Side-chain substitutions in a minibinder against a DUF4288 protein

The target is a bacterial DUF4288 domain-containing protein.

Target sequence: MGVFSAVLVYSSTGDGEGYVPLYEESVVLLVAETEEAARERAWERGRARQVSYHNELGELISWRLLHVVDVSEVTDELADGAEVHSRHFRNYAAYRSFEPLLSGEEL

Starting binder sequence: DHKYYSRISVEFIAALSKTKARVVLRAVRKKDGEGDLYTVYFEKIGDTWKIIGDDDPGASADLLASFAELFNRVAAPNEELFNIQ

Modelled complex:
Amino acid sequence: MGVFSAVLVYSSTGDGEGYVPLYEESVVLLVAETEEAARERAWERGRARQVSYHNELGELISWRLLHVVDVSEVTDELADGAEVHSRHFRNYAAYRSFEPLLSGEEL
Amino acid sequence: DHKYYSRISVEFIAALSKTKARVVLRAVRKKDGEGDLYTVYFEKIGDTWKIIGDDDPGASADLLASFAELFNRVAAPNEELFNIQ
Repeated sequence: MGVFSAVLVYSSTGDGEGYVPLYEESVVLLVAETEEAARERAWERGRARQVSYHNELGELISWRLLHVVDVSEVTDELADGAEVHSRHFRNYAAYRSFEPLLSGEEL
Repeated sequence: DHKYYSRISVEFIAALSKTKARVVLRAVRKKDGEGDLYTVYFEKIGDTWKIIGDDDPGASADLLASFAELFNRVAAPNEELFNIQ
């Protein structure tokens, strides 16, 4: 048994023309025997959290699991300061323009 | 109608339980037409969803009241979202 972190990405669709999708990145912890089992559980959890509803304009909005981006074992014991997720990248400019809290555009 | 925003919309609903929801709302600014996103937590008390938390300490009471009014209007025809198995 191990503890794994999984990064899930959801996207929205709307049935109105000109709908602009919104995305959610969600990080979850899973207990599984292996990384493969954790990935399967991440997909199952992500699918279970999909939703649809009609918004205030009567448009059908659907939220669907798009990706299980990353699944990795958490090797730190879960305590204050434990690292549960990390990744490395080169293009800081792309990161800064993507991250809303760094750009000040929206939350 | 809020002083600084021209409109608001419900962008996302997560049913956390039969009586608790995490909702993302968008508020479009009058000055430039850009949208601010707010994550607001609701609890259903009786027949009414009431705000129990939000992710922006700068949100005004008037804005939060508008969010609550809107979510209650959207939640009513979507009650099936909260039938958690």

All structures and outcomes described here come from computation, and none from measurement.

Mutant 1. Binder Pro77, a helix residue with no lasting target contact, is changed to Ala. In silico, this substitution should raise affinity, and it is kept. Ala77 makes no lasting contact either, so the benefit is probably indirect: alanine generally suits a helix better than proline does.

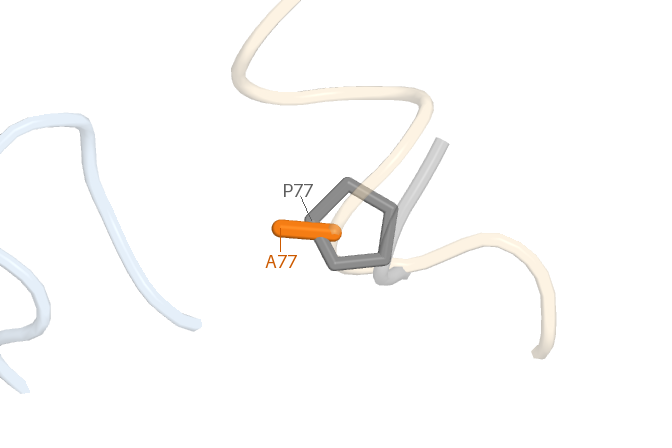
Pro77 to Ala, with the old side chain gray and the new one orange; target residues, blue in these close-ups, are too distant to appear. Here and below, any dashes link polar atoms that lie close in one sampled model; the text counts only contacts that most of the models share.

Mutant 2. Phe12 to Ile is paired with Leu37 to Phe. Phe12, in the binder's first strand, forms a backbone hydrogen bond with target Tyr53 and rests against target Trp63; Leu37 touches target Leu107. Compared with the best design so far, the pair produces looser predicted binding. Phe37 reaches target Leu22 as well as Leu107, while Ile12 keeps Trp63 but loses the backbone bond, which may account for the decline.

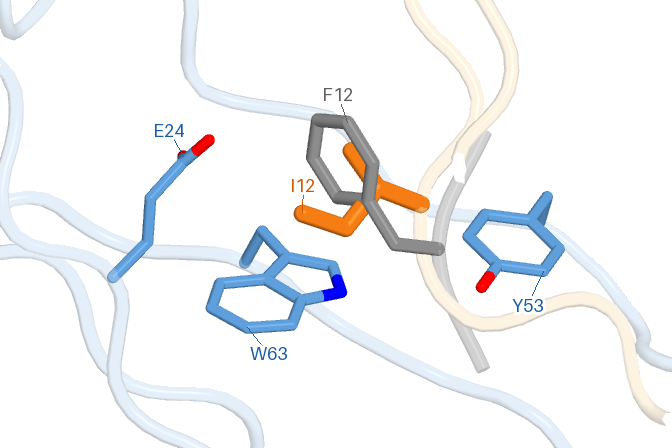
Phe12 to Ile, with target Glu24, Tyr53 and Trp63.

Mutant 3. Glu11 to Gln is combined with Leu70 to Tyr. The backbone of Glu11 bonds to target Tyr53 and Trp63, and helical Leu70 lies against target Glu56. My guess from the modelling is that the pair greatly weakens binding. No reliable binding arrangement emerges, so the lost charge and the added bulk are both possible causes.

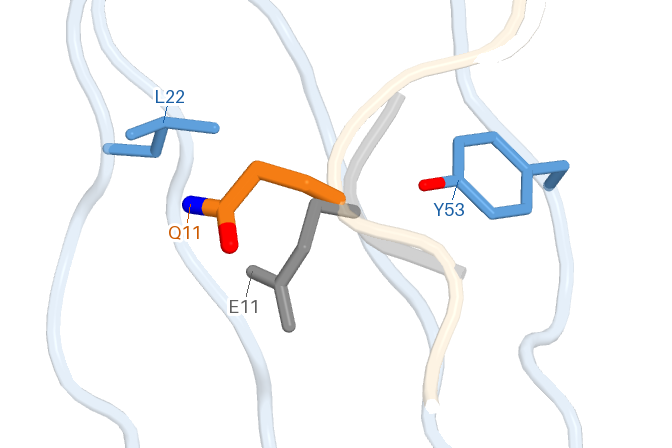
Glu11 to Gln, overlaid on the earlier pose, with target Leu22 and Tyr53.

Mutant 4. Ile13, which leans on target Tyr53, becomes Leu, and Arg26, which forms a salt bridge with target Glu106, becomes Ile. In silico, these substitutions should lower affinity. Leu13 still meets Tyr53 and binder Ser9 gains a hydrogen bond to target Glu56, but Ile26 has no stable contact. Either substitution could be responsible; leucine, for instance, generally favors strands less than isoleucine does.

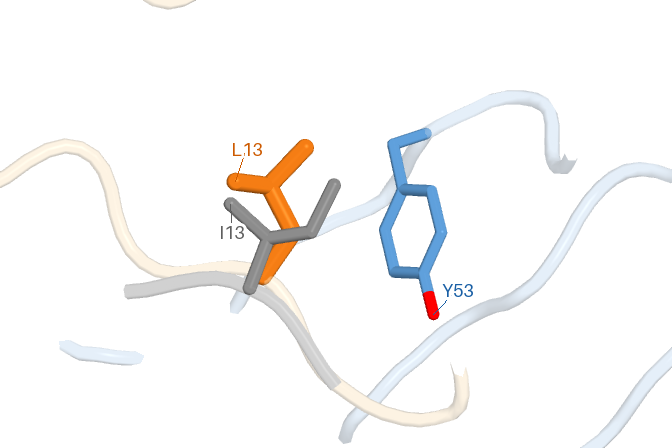
Ile13 to Leu, with target Tyr53.

Mutant 5. Gly35 to Lys accompanies Arg73 to Tyr. Gly35, in the third strand, makes a backbone hydrogen bond to target Glu106, and Arg73 grazes target Glu56. Relative to the best design so far, predicted binding is much looser, and the binder's placement becomes uncertain. Position 35 may need glycine's small size or flexibility, although Tyr73 could equally be at fault.

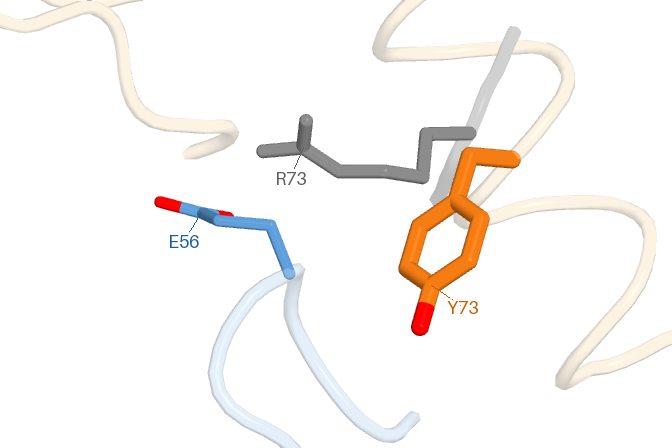
Arg73 to Tyr, with target Glu56.

Mutant 6. Binder Asn78 is changed to Tyr. This loop residue sits against target Tyr53 and hydrogen-bonds to the backbone of target His54. I expect the substitution to weaken binding severely. The model gives no trustworthy complex, plausibly because a large ring cannot reproduce the short polar contact of a compact amide.

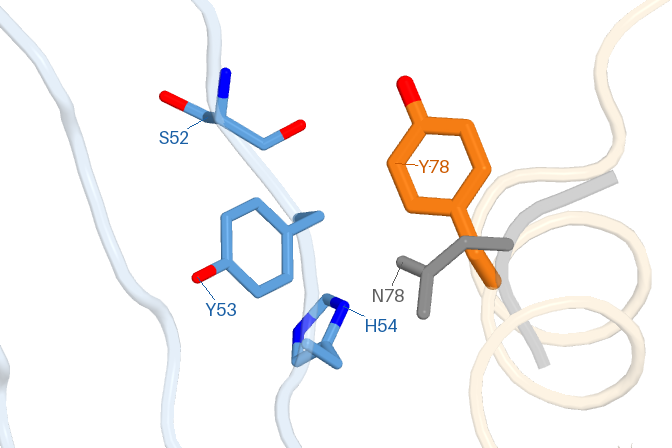
Asn78 to Tyr, overlaid on the earlier pose, with target Ser52, Tyr53 and His54.

Mutant 7. Binder Arg73, which only brushes target Glu56, becomes Lys. In silico, this should leave affinity about the same, and Arg73 is retained. Lys73 makes the same marginal contact, so either long, positive side chain seems to serve at this edge of the interface.

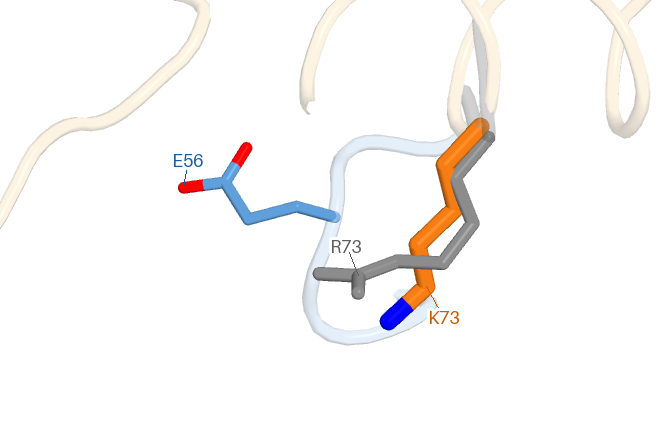
Arg73 to Lys, with target Glu56.

Mutant 8. Val10 to Met is paired with Arg22 to Glu. Val10 presses on target Tyr53 and bonds through its backbone to target Glu56; Arg22, in the second strand, lightly touches target Glu24. Set against the best design so far, the pair produces far looser predicted binding, without a dependable pose. Methionine may fit poorly in valine's place, or the new glutamate may repel Glu24.

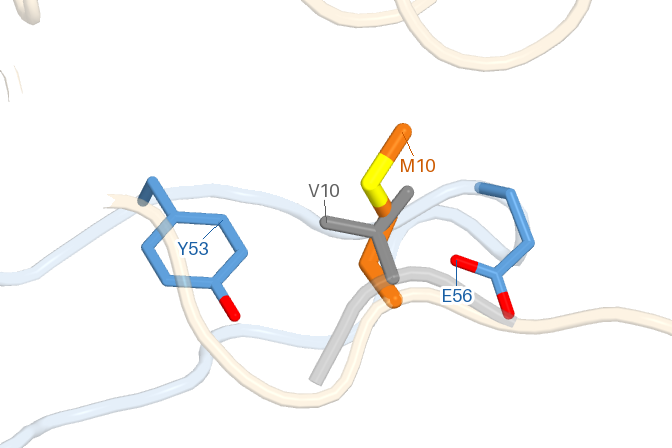
Val10 to Met, overlaid on the earlier pose, with target Tyr53 and Glu56.

Mutant 9. Binder Leu81, a loop residue that nestles against target Val51 and Tyr53, becomes Phe. My guess from the prediction is that this sharply weakens binding. The binder can no longer be placed with confidence. Both side chains are hydrophobic, so shape is the likelier problem.

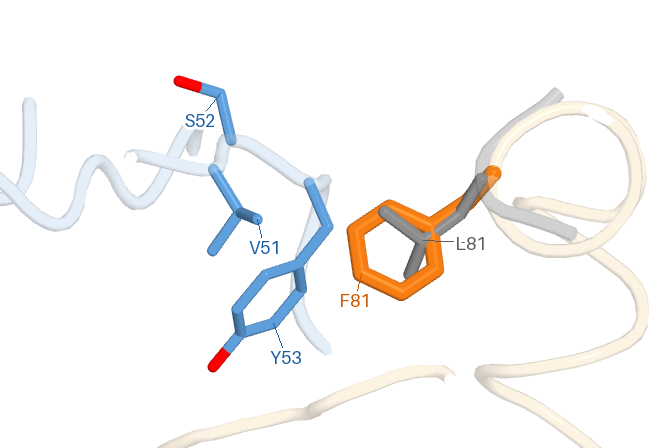
Leu81 to Phe, with target Val51, Ser52 and Tyr53.

Mutant 10. Arg26 to Tyr is combined with Tyr41 to Trp. Arg26 pairs with the charge of target Glu106, while Tyr41, in the third strand, has no regular target contact. In silico, the pair should raise affinity, and both are carried forward. Neither new ring holds a steady contact, but binder Glu11 and Leu37 now lie against target Leu22. The aromatics may help by settling the binder's sheet, and the salt bridge appears dispensable.

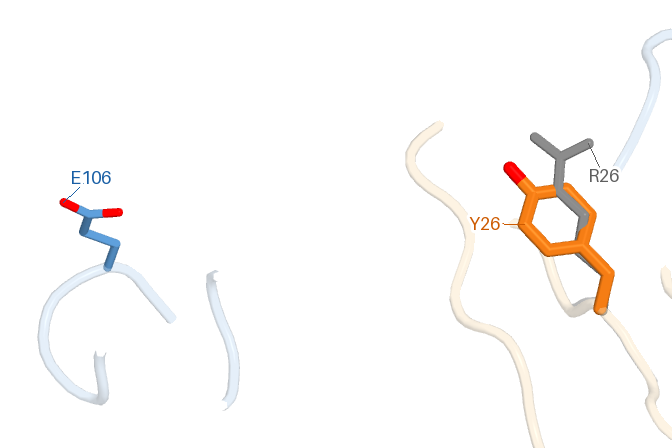
Arg26 to Tyr, with target Glu106.

Mutant 11. Phe12 to Lys accompanies Ile13 to Ala. Phe12 has its backbone bond to target Tyr53 and its contact with Trp63, and Ile13 rests on Tyr53. Compared with the best design so far, predicted binding is about equivalent, and neither substitution is adopted. Lys12 preserves both interactions and adds a salt bridge to target Glu24; Ala13 and now binder Val74 touch Tyr53. A gain from lysine may be offset by the smaller alanine.

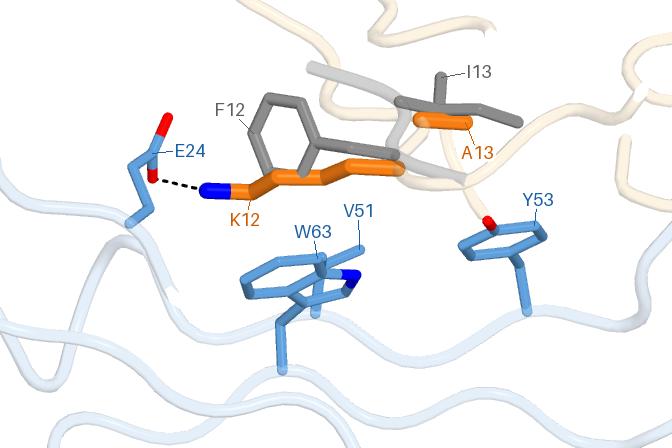
Phe12 to Lys and Ile13 to Ala, with target Glu24, Val51, Tyr53 and Trp63.

Mutant 12. The same binder positions, which face target Trp63 and Tyr53, receive Phe12 to Ile and Ile13 to Trp. I expect this pair to weaken binding greatly. No convincing complex is obtained. Ile12 still allowed a defined pose in mutant 2, so suspicion falls more on tryptophan crowding Tyr53.

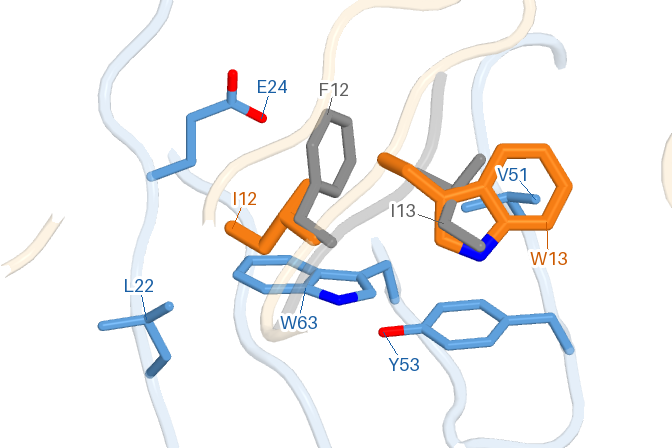
Phe12 to Ile and Ile13 to Trp, overlaid on the earlier pose, with target Leu22, Glu24, Val51, Tyr53 and Trp63.

Mutant 13. Binder Glu11 is changed to Ile. It lies against target Leu22 and makes backbone bonds to Tyr53 and Trp63. In silico, the substitution should lower affinity drastically, and the pose becomes unreliable. Together with mutant 3, this suggests that glutamate itself matters, although its contacts do not explain why.

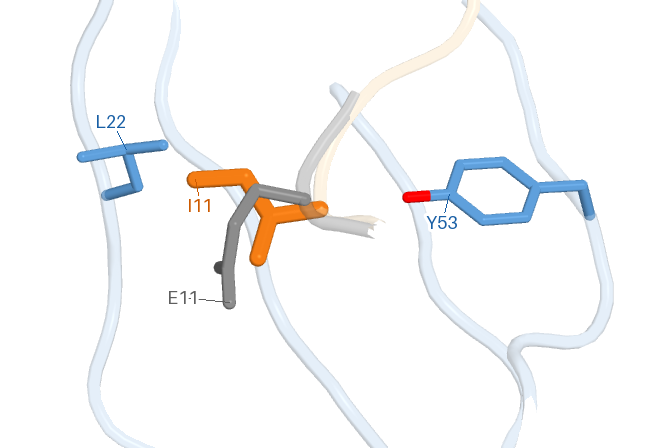
Glu11 to Ile, overlaid on the earlier pose, with target Leu22 and Tyr53.

Mutant 14. Val10 to Trp is paired with Leu81 to Val. Both original residues touch target Tyr53, and the backbone of Val10 bonds to Tyr53 and Glu56. Relative to the best design so far, the pair produces much looser predicted binding, with no well-defined placement. Tryptophan may overfill one site, or valine underfill the other.

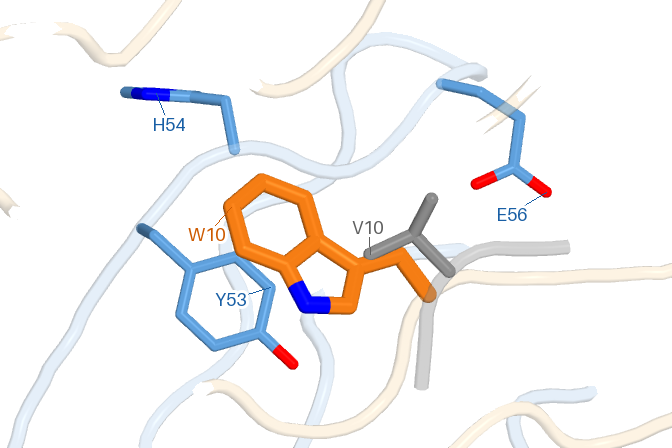
Val10 to Trp, with target Tyr53, His54 and Glu56.

Mutant 15. Ile8 to Leu is combined with Phe12 to Lys. Ile8 skims target Glu56, while Phe12 contacts target Trp63 and bonds to Tyr53. My guess from the modelling is that the pair strengthens binding, and both are kept. Leu8 remains marginal, and binder Asn78 loses some packing against target His54. Lys12 retains the backbone bond, lies along Trp63 and Glu24, and forms a salt bridge with Glu24. Its hydrocarbon stem and charged tip seem suited to this mixed patch, though Leu8 may contribute.

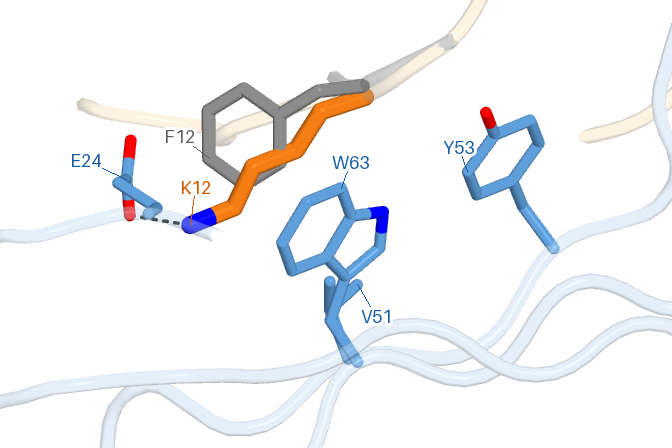
Phe12 to Lys, with target Glu24, Val51, Tyr53 and Trp63.

Mutant 16. Ser9 to Arg accompanies Val10 to Trp. Ser9 just reaches target Glu56, and Val10 sits against Tyr53 with backbone bonds to both residues. In silico, the pair should lower affinity steeply. No credible pose remains, as in both earlier mutants that enlarge position 10. That points to limited room there, although none tests the position alone.

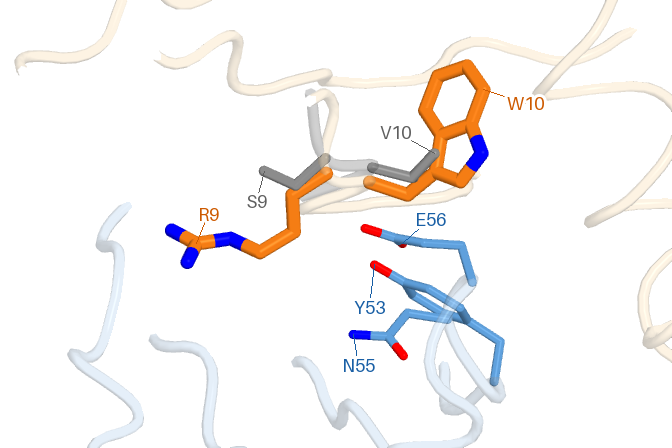
Val10 to Trp and Ser9 to Arg, with target Tyr53, Asn55 and Glu56.

Mutant 17. Ile13, against target Tyr53, becomes Leu, and Leu37, against target Leu22, becomes Asn. Compared with the best design so far, these substitutions produce looser predicted binding. Leu13 keeps its contact, but Asn37 loses hold of the target, and binder Arg22 loses its salt bridge to Glu24. A polar amide probably suits Leu22 poorly, though Leu13, shared with mutant 4, may also carry a cost.

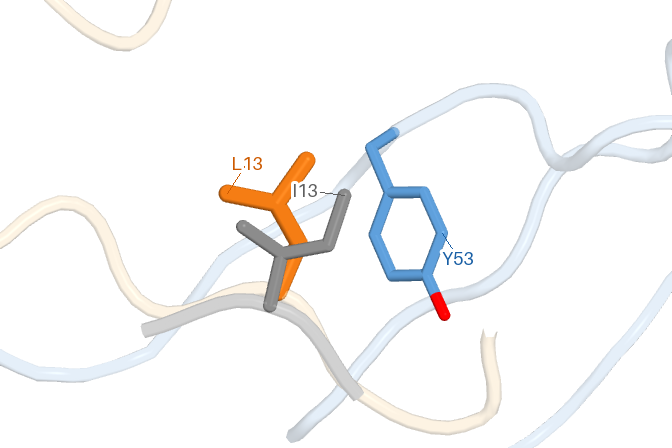
Ile13 to Leu, with target Tyr53.

Mutant 18. Binder Lys12 is changed to Pro. The lysine engages target Glu24 and Trp63, and its backbone bonds to Tyr53. I expect this to weaken binding severely. The model finds no secure arrangement, probably because proline lacks both the charge and the backbone amide hydrogen used in strand pairing.

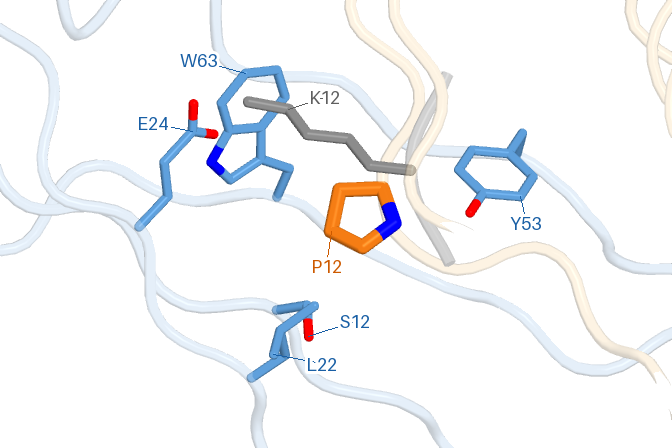
Lys12 to Pro, with target Ser12, Leu22, Glu24, Tyr53 and Trp63.

Mutant 19. Ala15 to Pro is paired with Arg29 to Asp. These residues, in the binder's first and second strands, have no persistent target contact. In silico, the pair should raise affinity, and both are kept. Pro15 now rests on target Val51 and binder Leu37 regains target Leu107, while Asp29 makes no lasting contact. Proline may add useful hydrophobic surface beyond the backbone-bonded stretch, but its effect cannot be separated from that of Asp29.

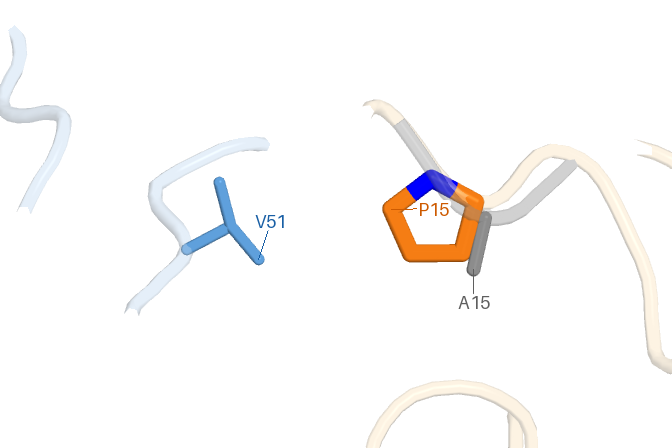
Ala15 to Pro, with target Val51.

Mutant 19 is the best design overall, with a confidently modelled interface and much stronger predicted binding than the start. It carries Leu8, Lys12, Pro15, Tyr26, Asp29, Trp41 and Ala77.

Final binder sequence: DHKYYSRLSVEKIAPLSKTKARVVLYAVDKKDGEGDLYTVWFEKIGDTWKIIGDDDPGASADLLASFAELFNRVAAANEELFNIQ

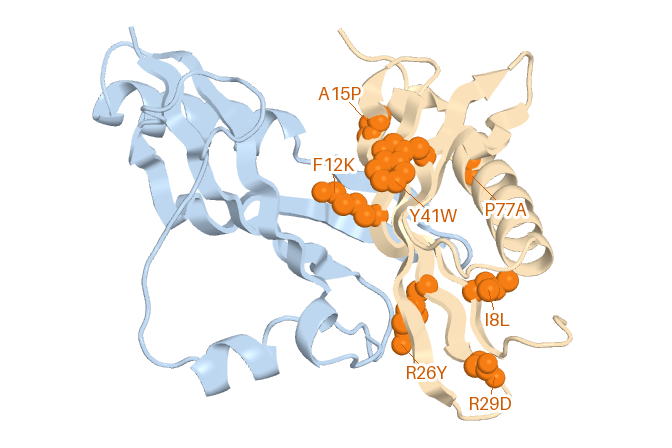
The final complex, with the target pale blue, the binder pale orange and the substituted side chains as orange spheres.

The predictions favor a binder whose residues 10 to 12 make backbone hydrogen bonds with target Tyr53, Glu56 and Trp63. The preferred side chains are compact valine at 10, glutamate at 11, and lysine at 12, where it reaches both Trp63 and Glu24. Binder Arg22 supplies a second positive partner for Glu24. Target Tyr53 is surrounded by binder Val10, Ile13 and Asn78, whose small amide also bonds to the His54 backbone.

Around this core, the models favor modest hydrophobic side chains: binder Pro15 and Leu81 against target Val51, Leu37 against Leu22 and Leu107, and Leu70 and Val74 beside Glu56. Alanine is preferred to proline at 77, and aromatics at 26 and 41 help as a pair, with Tyr26 bonding to the target's Leu107 backbone in the final complex. The clearest things to avoid are isoleucine at 11, proline at 12, tyrosine at 78 and phenylalanine at 81. Bulk at 10 or 13, a negative charge at 22 and a polar residue at 37 also look unfavorable, though that evidence comes only from paired substitutions.